User: How does a nanobody grip a site that mixes exposed aromatic rings with charged side chains? My target is a blue (type 1) copper domain-containing protein from Flavobacteriaceae.

Target: MISLKTKRLLQFVFVLGIGIPAIAQGTPKKYKVEIRKMKFIPANISVKKGDTIVWINKDFYPHDVTDEKNRAWSSKQFGQNETWSKVITKDEDYFCDLHKTMKGTIRVNK

Starting nanobody: QVQLQESGGGLVQAGGSLRLSCAASGNISVTDDMGWYRQAPGKEREFVAAILSDGSTYYADSVKGRFTISRDNAKNTVYLQMNSLKPEDTAVYYCASDTLPYWGQGTQVTVSS

Structure prediction before any mutation:
């Protein structure tokens, strides 16, 4: 039985030999945006870089979440009670391409 | 409690037409957002058409130009006129309402080639 030696060696190497720099990063969070009655709720949200937004469609007909600037990203259509999520790395302006007056914003806190 | 009843399905040849009806009970007004979904065997339910309270209509790309959603407020009924039917339109068609979490019972549409 050889497993005990392997565990000790691995534990000592990580505990004693390698100092990993402490990075002051918050735990990534998830935020919900509801889609209901042709609106994003909340329409404007602030998050930290690396946080996730989860959109849930509460209308019975489909919606999407599409990059307003140049359509660089899109959820594609999703139906009632379906969700789509995105990890946020920068400020975004978005809309529903099916219903172009539906708009929302994401801002990354500094 | 069932408050939406679909009818008008059946067997039709490709290229044919059908008109589906969705009769709503008094607790549901068809002046709200109303719509149709369909589900083929072994597939996810998919959106077909909606008519919103302001009269705007929306269609799945696969049915645009062939299907027309409408409503008759006096009869509390929503319709789906389906023209130029294709075998790919074979499914159970469900009426939906924004005011309830329920779907109707569905009506079978079968399009033979």
């Amino acid at each position: 039985m050889i497993s005990l030696k392997t565990k000790r060696l691995l534990q000592f190497v990580f505990v004693l030999g390698i100092g990993i720099p402490a990075i002051a990063q918050g735990t990534p969070k998830k935020y919900k945006v509801e889609i209901r009655k042709m609106k994003f709720i909340p329409a404007n949200i602030s998050v930290k870089k690396g946080d996730t937004i989860v959109w849930i469609n509460k209308d019975f007909y489909p919606h999407d979440v599409t990059d307003e600037k140049n359509r660089a990203w899109s959820s594609k259509q999703f139906g009632q009670n379906e969700t789509w999520s995105k990890v946020i790395t920068k400020d975004e302006d978005y809309f529903c391409d099916l219903h172009k007056t539906m708009k929302g914003t994401i801002r990354v806190n500094k | 409690q069932v408050q939406l009843q679909e009818s008008g399905g059946g067997l039709v040849q490709a290229g044919g037409s059908l008109r589906l009806s969705c009769a709503a009970s008094g607790n549901i007004s068809v002046t709200d957002d109303m719509g149709w979904y369909r589900q083929a065997p072994g597939k996810e339910r998919e959106f077909v058409a909606a008519i919103l309270s302001d009269g705007s209509t929306y269609y799945a790309d696969s049915v645009k130009g062939r299907f027309t959603i409408s409503r008759d407020n006096a009869k509390n009924t929503v319709y789906l006129q389906m023209n130029s039917l294709k075998p790919e339109d074979t499914a159970v068609y469900y009426c939906a309402s924004d005011t309830l979490p329920y779907w109707g019972q569905g009506t079978q549409v079968t399009v033979s080639s």

Expert: It has to cover the rings without leaving buried charges unpartnered. Initially, the nanobody surrounds target Phe60 and Tyr61 and also reaches Lys37, Met38 and His99. Every structure and binding effect here is computed, not measured. Numbering is sequential along each chain, not an antibody scheme.

User: The first round makes the binder replacements Leu52→Tyr, Ser56→Asp and Leu100→Gly. Only Leu52 has steady contacts, with target Met38 and Tyr61. Is the interaction likely to be reinforced?

Expert: No, likely left about as is. The variant has no reliable pose, so contacts cannot explain this. The starting design remains the current lead.

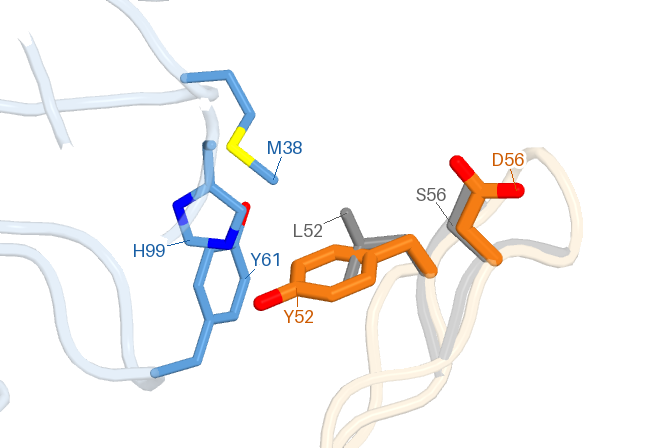
Leu52→Tyr and Ser56→Asp overlaid on the earlier pose near Met38, Tyr61 and His99, with old side chains gray, new ones orange and target residues blue. Dashes in these pictures mark polar contacts in a single prediction; only those that persist from model to model count as bonds in the text.

User: Next come Ala50→Val, Tyr58→Trp and Asp98→Met. Ala50 grazes target Tyr61, Tyr58 lies against Met38 and His99, and Asp98 pairs with Lys37, touches Phe60 and sits near the like-charged Asp59. Which way does affinity shift?

Expert: Downward; it likely drops. No dependable pose emerges, though methionine cannot keep the salt bridge, which may contribute.

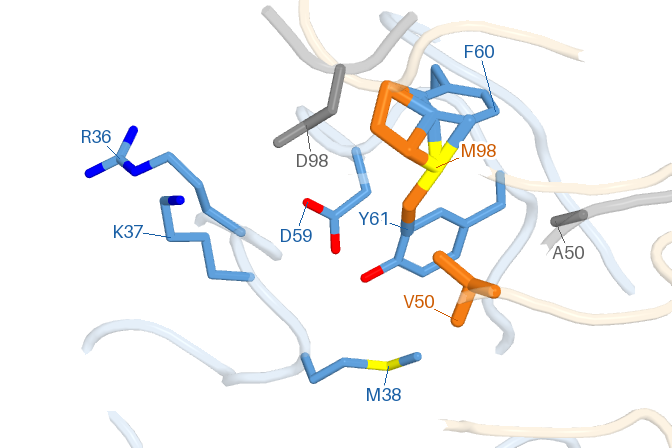
Asp98→Met and Ala50→Val near target Lys37, Asp59, Phe60 and Tyr61.

User: Consider Asp33→Glu, Met34→Ala and Gly35→Ala in CDR1. Asp33 contacts both target rings and hydrogen-bonds to Tyr61; the others brush Phe60. Does this variant retain less affinity?

Expert: Yes, it is predicted to retain less. Its placement is uncertain, but extra length at 33 or a methyl at 35 could crowd Phe60.

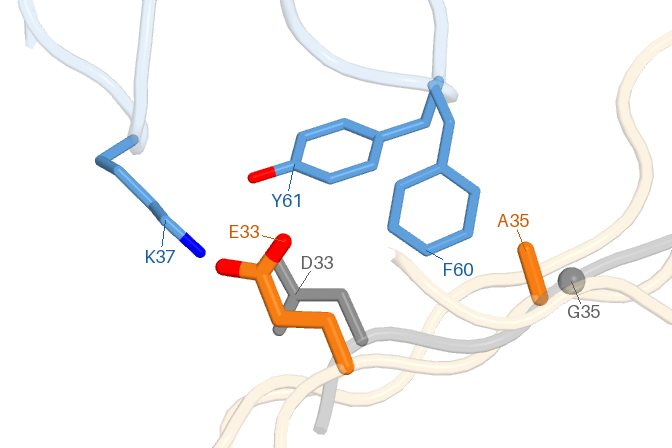
Asp33→Glu and Gly35→Ala beside target Phe60 and Tyr61.

User: Take Leu52→Tyr, Ser53→Asp and Asp98→Lys. Leu52 covers target Met38 and Tyr61, Ser53 is free, and Asp98 pairs with Lys37. Would ordering this give me a better binder?

Expert: Yes, a better predicted binder, and it becomes the current lead. The pose shifts. Tyr52 rests on target Lys37 and Asp59, hydrogen-bonding to the latter. Asp53 forms salt bridges with Arg36 and Lys37, while binder Asp33 trades Tyr61 for Arg36. Lys98 touches target Lys58, though near the like-charged Arg36. Matching acids to this basic patch probably helps, but no replacement is isolated.

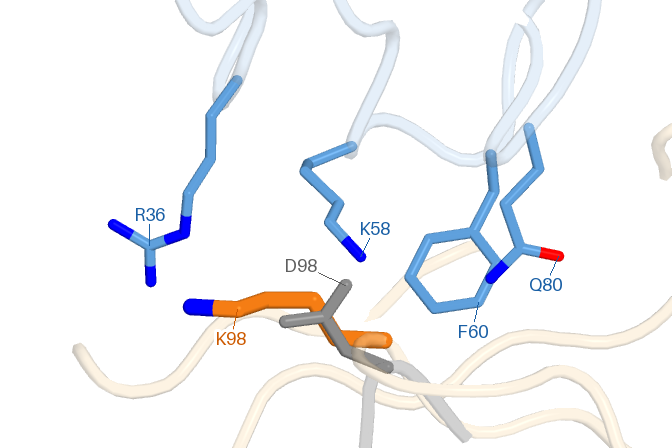
Asp98→Lys near target Arg36, Lys58 and Phe60, with the old binder overlaid on the new pose.

User: What about Tyr52→Leu, Asp53→Ser and Gly55→Asp? The first two engage target Arg36, Lys37 and Asp59; Gly55 has no steady partner. Is the interaction reinforced?

Expert: No, likely badly undermined, with no trustworthy pose. The reversions remove a hydrogen-bonding hydroxyl and a paired charge, a plausible cause.

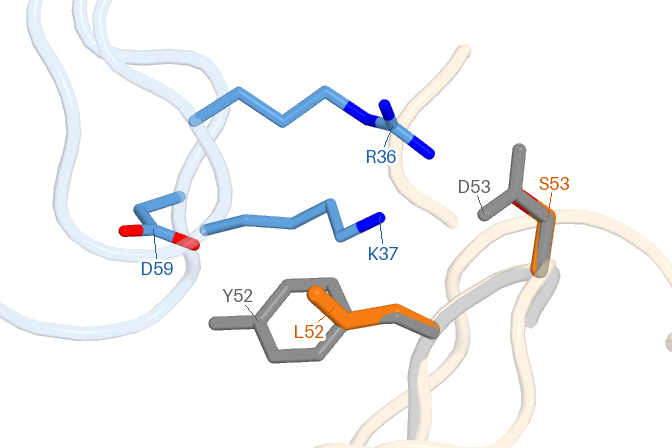
Tyr52→Leu and Asp53→Ser overlaid on the earlier pose near target Arg36, Lys37 and Asp59.

User: Now Gly35→Phe, Tyr52→Glu and Pro101→Tyr. Gly35 skims target Phe60, Tyr52 bonds to Asp59, and Pro101 grazes Gln80 and Asn81. Where does affinity go?

Expert: Downward; it likely drops steeply. The pose is unresolved, but glutamate could repel Asp59, and a ring at 35 could collide with Phe60.

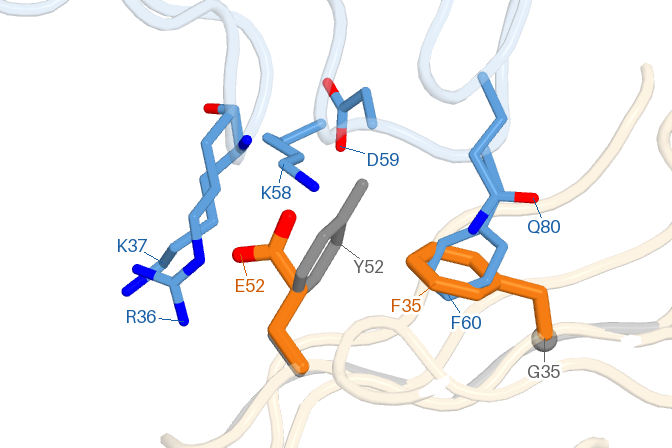
Tyr52→Glu and Gly35→Phe overlaid on the earlier pose near target Lys37, Asp59 and Phe60.

User: With Asp54→Gly, Ser97→Ala and Lys98→Tyr, is less affinity retained? Asp54 pairs with target Lys37, Ser97 makes a backbone hydrogen bond to Gln80, and Lys98 touches Lys58.

Expert: Yes, less is predicted. Tyr98 contacts target Lys58 and hydrogen-bonds to Arg36, but Gly54 loses the salt bridge and Ala97 only brushes Phe60 and Gln80. The losses seem to outweigh the gain.

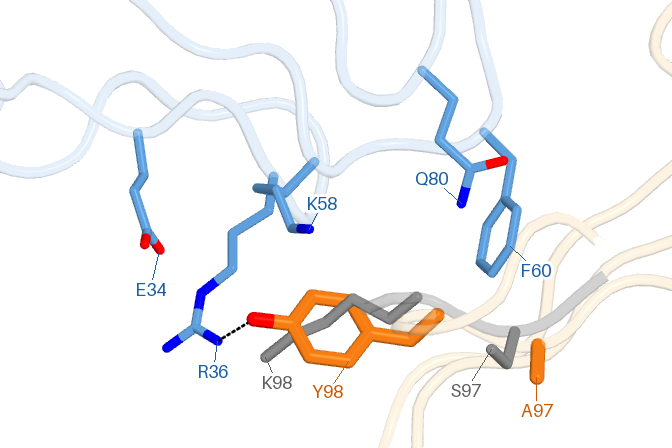
Lys98→Tyr and Ser97→Ala near target Arg36, Lys58, Phe60 and Gln80.

User: Would Asp33→Glu, Tyr52→Leu and Asp53→Pro be a better order? Both aspartates pair with target Arg36, and Tyr52 lies on Lys37 and Asp59.

Expert: No, a far worse predicted binder, without a settled pose. Proline removes a charge and constrains the backbone, perhaps compounding the loss of tyrosine.

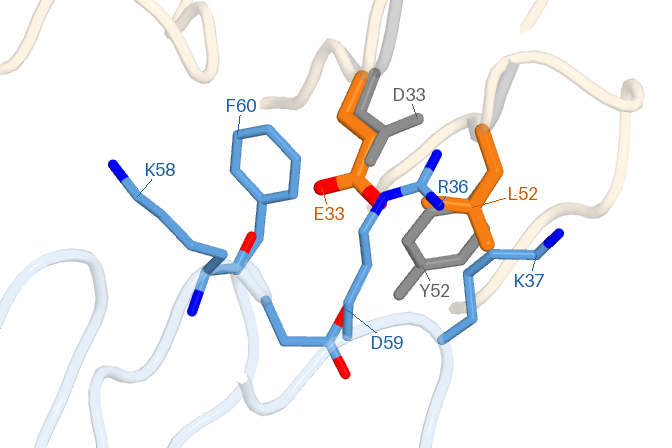
Asp33→Glu and Tyr52→Leu overlaid on the earlier pose near target Arg36, Lys37 and Phe60.

User: Do Asp33→Tyr, Asp54→Gln and Tyr58→Thr reinforce the interaction? The aspartates pair with target Arg36 and Lys37 respectively, and Tyr58 covers Met38 and Tyr61.

Expert: No, it is likely much weakened. No reliable pose supports an explanation, but two charges and an aromatic cover disappear together.

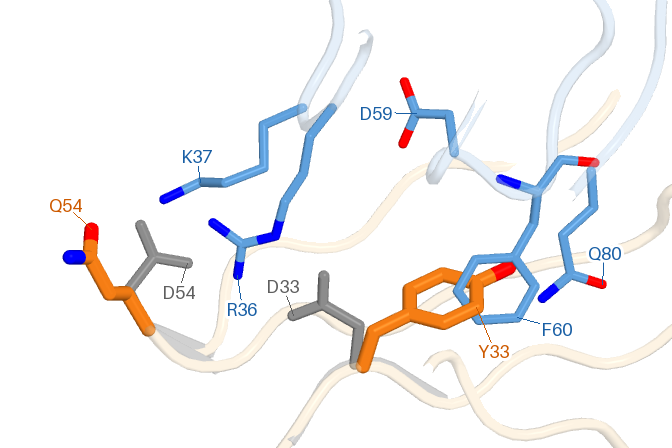
Asp33→Tyr and Asp54→Gln overlaid on the earlier pose near target Arg36, Lys37 and Phe60.

User: Predict the direction for Val30→Ile, Tyr52→Leu and Thr99→Ser. Val30 is free, Tyr52 bonds to target Asp59, and Thr99 just reaches Asn81.

Expert: Downward; affinity likely falls sharply, and the pose is uncertain. The other two replacements are conservative and peripheral, so losing Tyr52 is the main suspect.

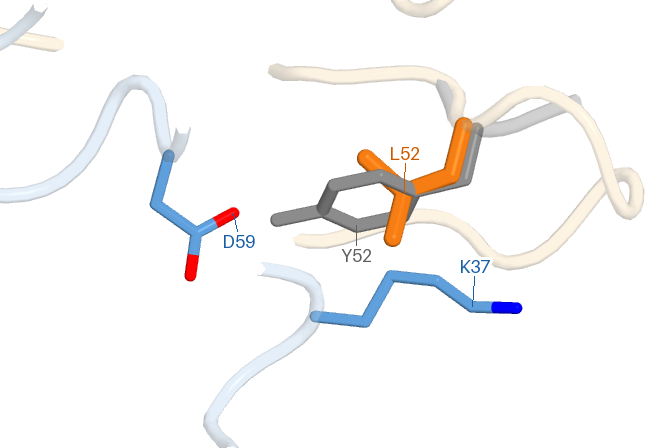
Tyr52→Leu overlaid on the earlier pose near target Lys37 and Asp59.

User: Does a variant with Ala50→Leu, Ser56→Asp and Ser97→Asn retain less affinity? Ala50 touches target Phe60, Ser56 has no steady partner, and Ser97 bonds to Gln80.

Expert: No, it is predicted to hold far more and becomes the current lead. Leu50 spans target Phe60 and Tyr61, Asp56 takes over from Asp53 in pairing with Lys37, and Asn97 keeps the backbone bond. Binder Tyr52 adds contact with Arg36 and a hydrogen bond to Tyr61, while Lys98 escapes Arg36's like charge. Fuller ring coverage and better charge placement probably share the credit.

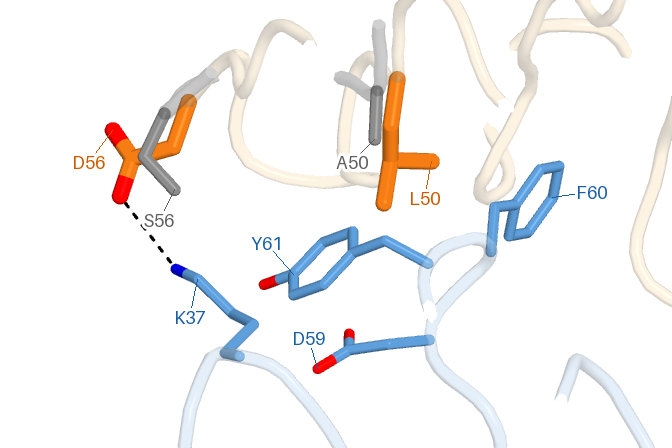
Ala50→Leu and Ser56→Asp beside target Lys37, Phe60 and Tyr61.

User: Would ordering Met34→Leu, Asn97→Glu and Lys98→His improve on that? Met34 grazes target Phe60; Asn97 and Lys98 make backbone hydrogen bonds to Gln80 and Asn81.

Expert: No, expect a much worse binder. No firm pose is found, but side chains can alter a loop's shape and so might disrupt its backbone bonds.

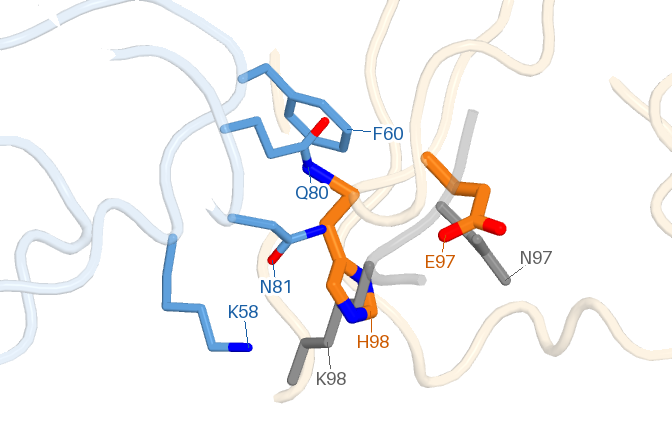
Lys98→His and Asn97→Glu near target Gln80 and Asn81.

User: Is the interaction reinforced by Asn97→Tyr, Lys98→Ser and Leu100→Asn? All three CDR3 residues contact target Gln80 or Asn81.

Expert: No, likely undermined. Tyr97 skims target Phe60, Ser98 rests against it, and Asn100 has no steady contact. Both backbone bonds vanish, the probable cost.

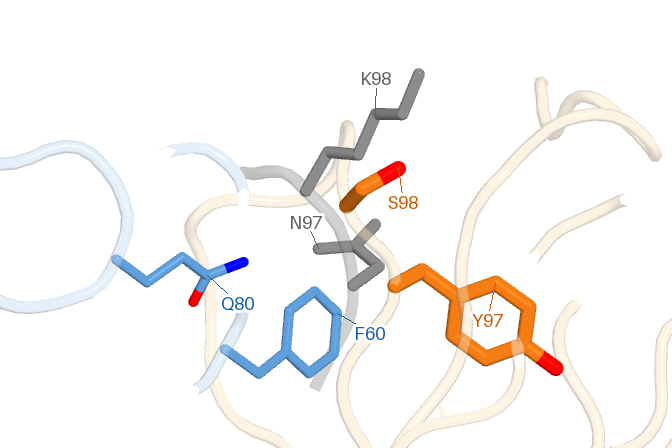
Lys98→Ser and Asn97→Tyr near target Phe60 and Gln80.

User: How do Leu50→Thr, Tyr52→His and Leu100→Phe shift affinity? Leu50 spans both target rings, Tyr52 bonds to Asp59 and Tyr61, and Leu100 touches Gln80.

Expert: Downward; it likely drops a long way. Thr50 reaches only Phe60, His52 keeps only Lys37, Phe100 has no steady partner, and binder Lys98 again nears Arg36. The smaller residues at 50 and 52 apparently cannot span the site.

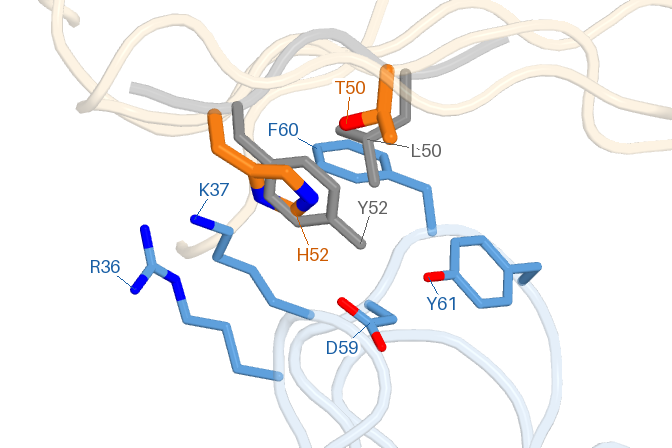
Tyr52→His and Leu50→Thr near target Lys37, Asp59, Phe60 and Tyr61.

User: Is less affinity retained with Ser29→Thr, Thr99→Glu and Leu100→Gly? Ser29 is free, Thr99 brushes target Asn81, and Leu100 lies against Gln80.

Expert: No, it is predicted to hold more, making this the current lead. Thr29 stays free, while Glu99 and Gly100 only graze Gln80 and Asn81. The contacts don't explain the gain; glycine might let the loop settle more easily.

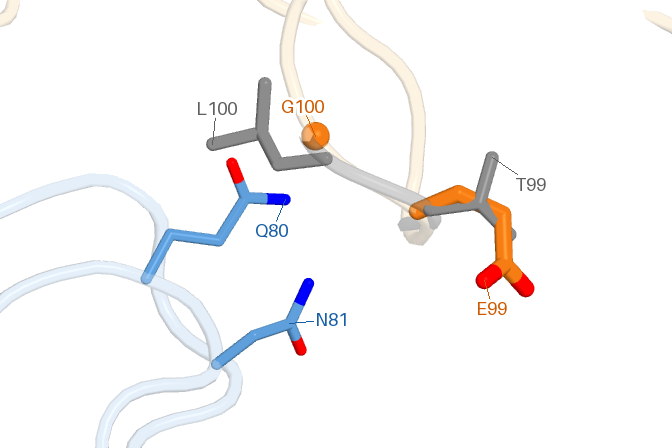
Leu100→Gly and Thr99→Glu beside target Gln80 and Asn81.

User: Would Leu50→Met, Tyr58→Leu and Pro101→Asp give me a better binder? Leu50 covers target Phe60 and Tyr61, Tyr58 covers Met38 and Tyr61, and Pro101 skims Gln80.

Expert: No, a far worse one is predicted. Met50 touches Asp59 and Phe60, Leu58 keeps only Met38, and Asp101 has no steady contact. Binder Glu99 gains a backbone bond to Asn81, but Tyr52 loses its bond to Tyr61. Abandoning that target ring at three positions is the likely cause.

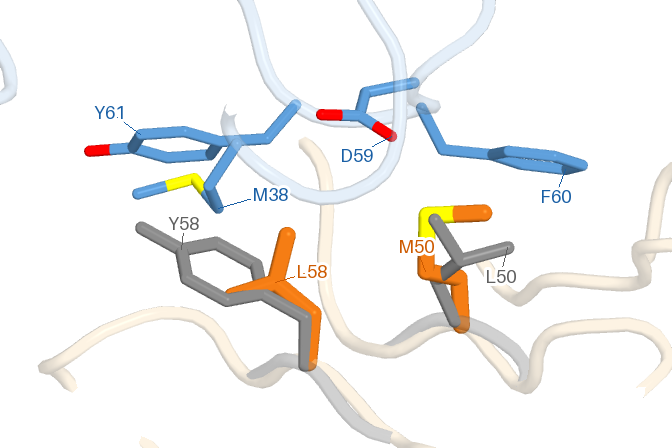
Leu50→Met and Tyr58→Leu near target Met38, Phe60 and Tyr61, with the old binder overlaid on the new pose.

User: Do Gly35→Met, Asn97→Val and Lys98→Ser reinforce the interaction? Gly35 brushes target Phe60, and the others make backbone bonds to Gln80 and Asn81.

Expert: No, it is likely severely undermined. The pose is unreliable, though crowding at 35 and a disturbed CDR3 would both fit earlier rounds.

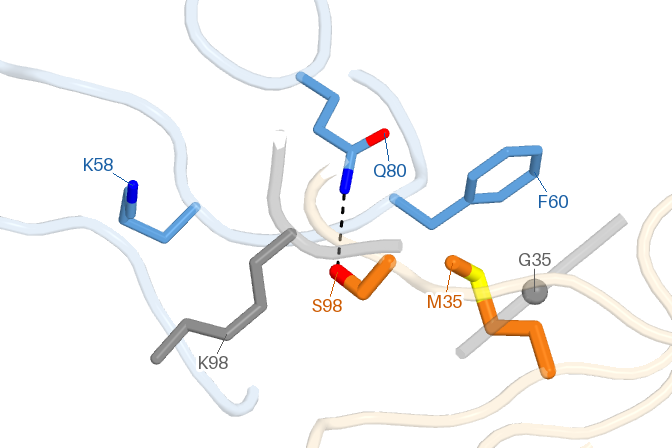
Lys98→Ser and Gly35→Met near target Phe60 and Gln80.

User: Which design is best overall, and what does this target want?

Expert: The lead from round fifteen, which combines the replacements from rounds four, eleven and fifteen. It has a confidently modelled interface and is predicted to bind far better than the start.

Final nanobody: QVQLQESGGGLVQAGGSLRLSCAASGNITVTDDMGWYRQAPGKEREFVALIYDDGDTYYADSVKGRFTISRDNAKNTVYLQMNSLKPEDTAVYYCANKEGPYWGQGTQVTVSS

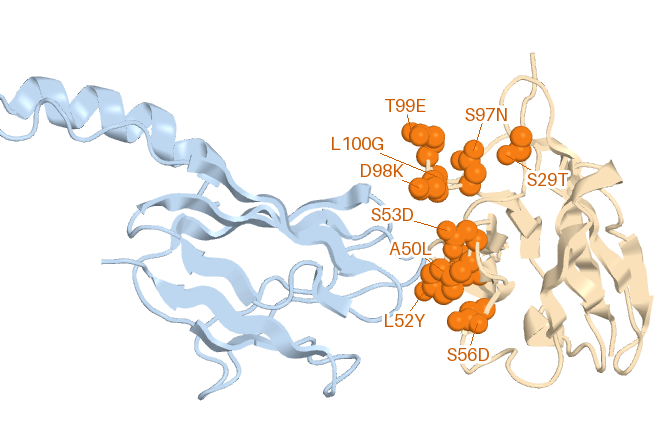
The final complex, with the target pale blue, the binder pale orange and side chains that differ from the start as orange spheres.

The predictions favor hydrophobic cover for target Phe60, Tyr61 and Met38, shared among binder Tyr37, Phe47, Leu50, Tyr58 and Ala96. They favor short acidic side chains facing the basic patch: binder Asp33 and Asp53 for target Arg36, and Asp54 and Asp56 for Lys37. Binder position 52 suits tyrosine, whose ring lies against those basic residues while it hydrogen-bonds to target Asp59 and Tyr61. In CDR3, Asn97 and Lys98 support backbone bonds to target Gln80 and Asn81, and position 100 needs no bulk.

Since replacements always came in threes, individual effects remain inferences. Still, the predictions argue against replacing binder Tyr52, enlarging Gly35, removing the paired acids, disturbing the CDR3 backbone bonds or uncovering target Tyr61.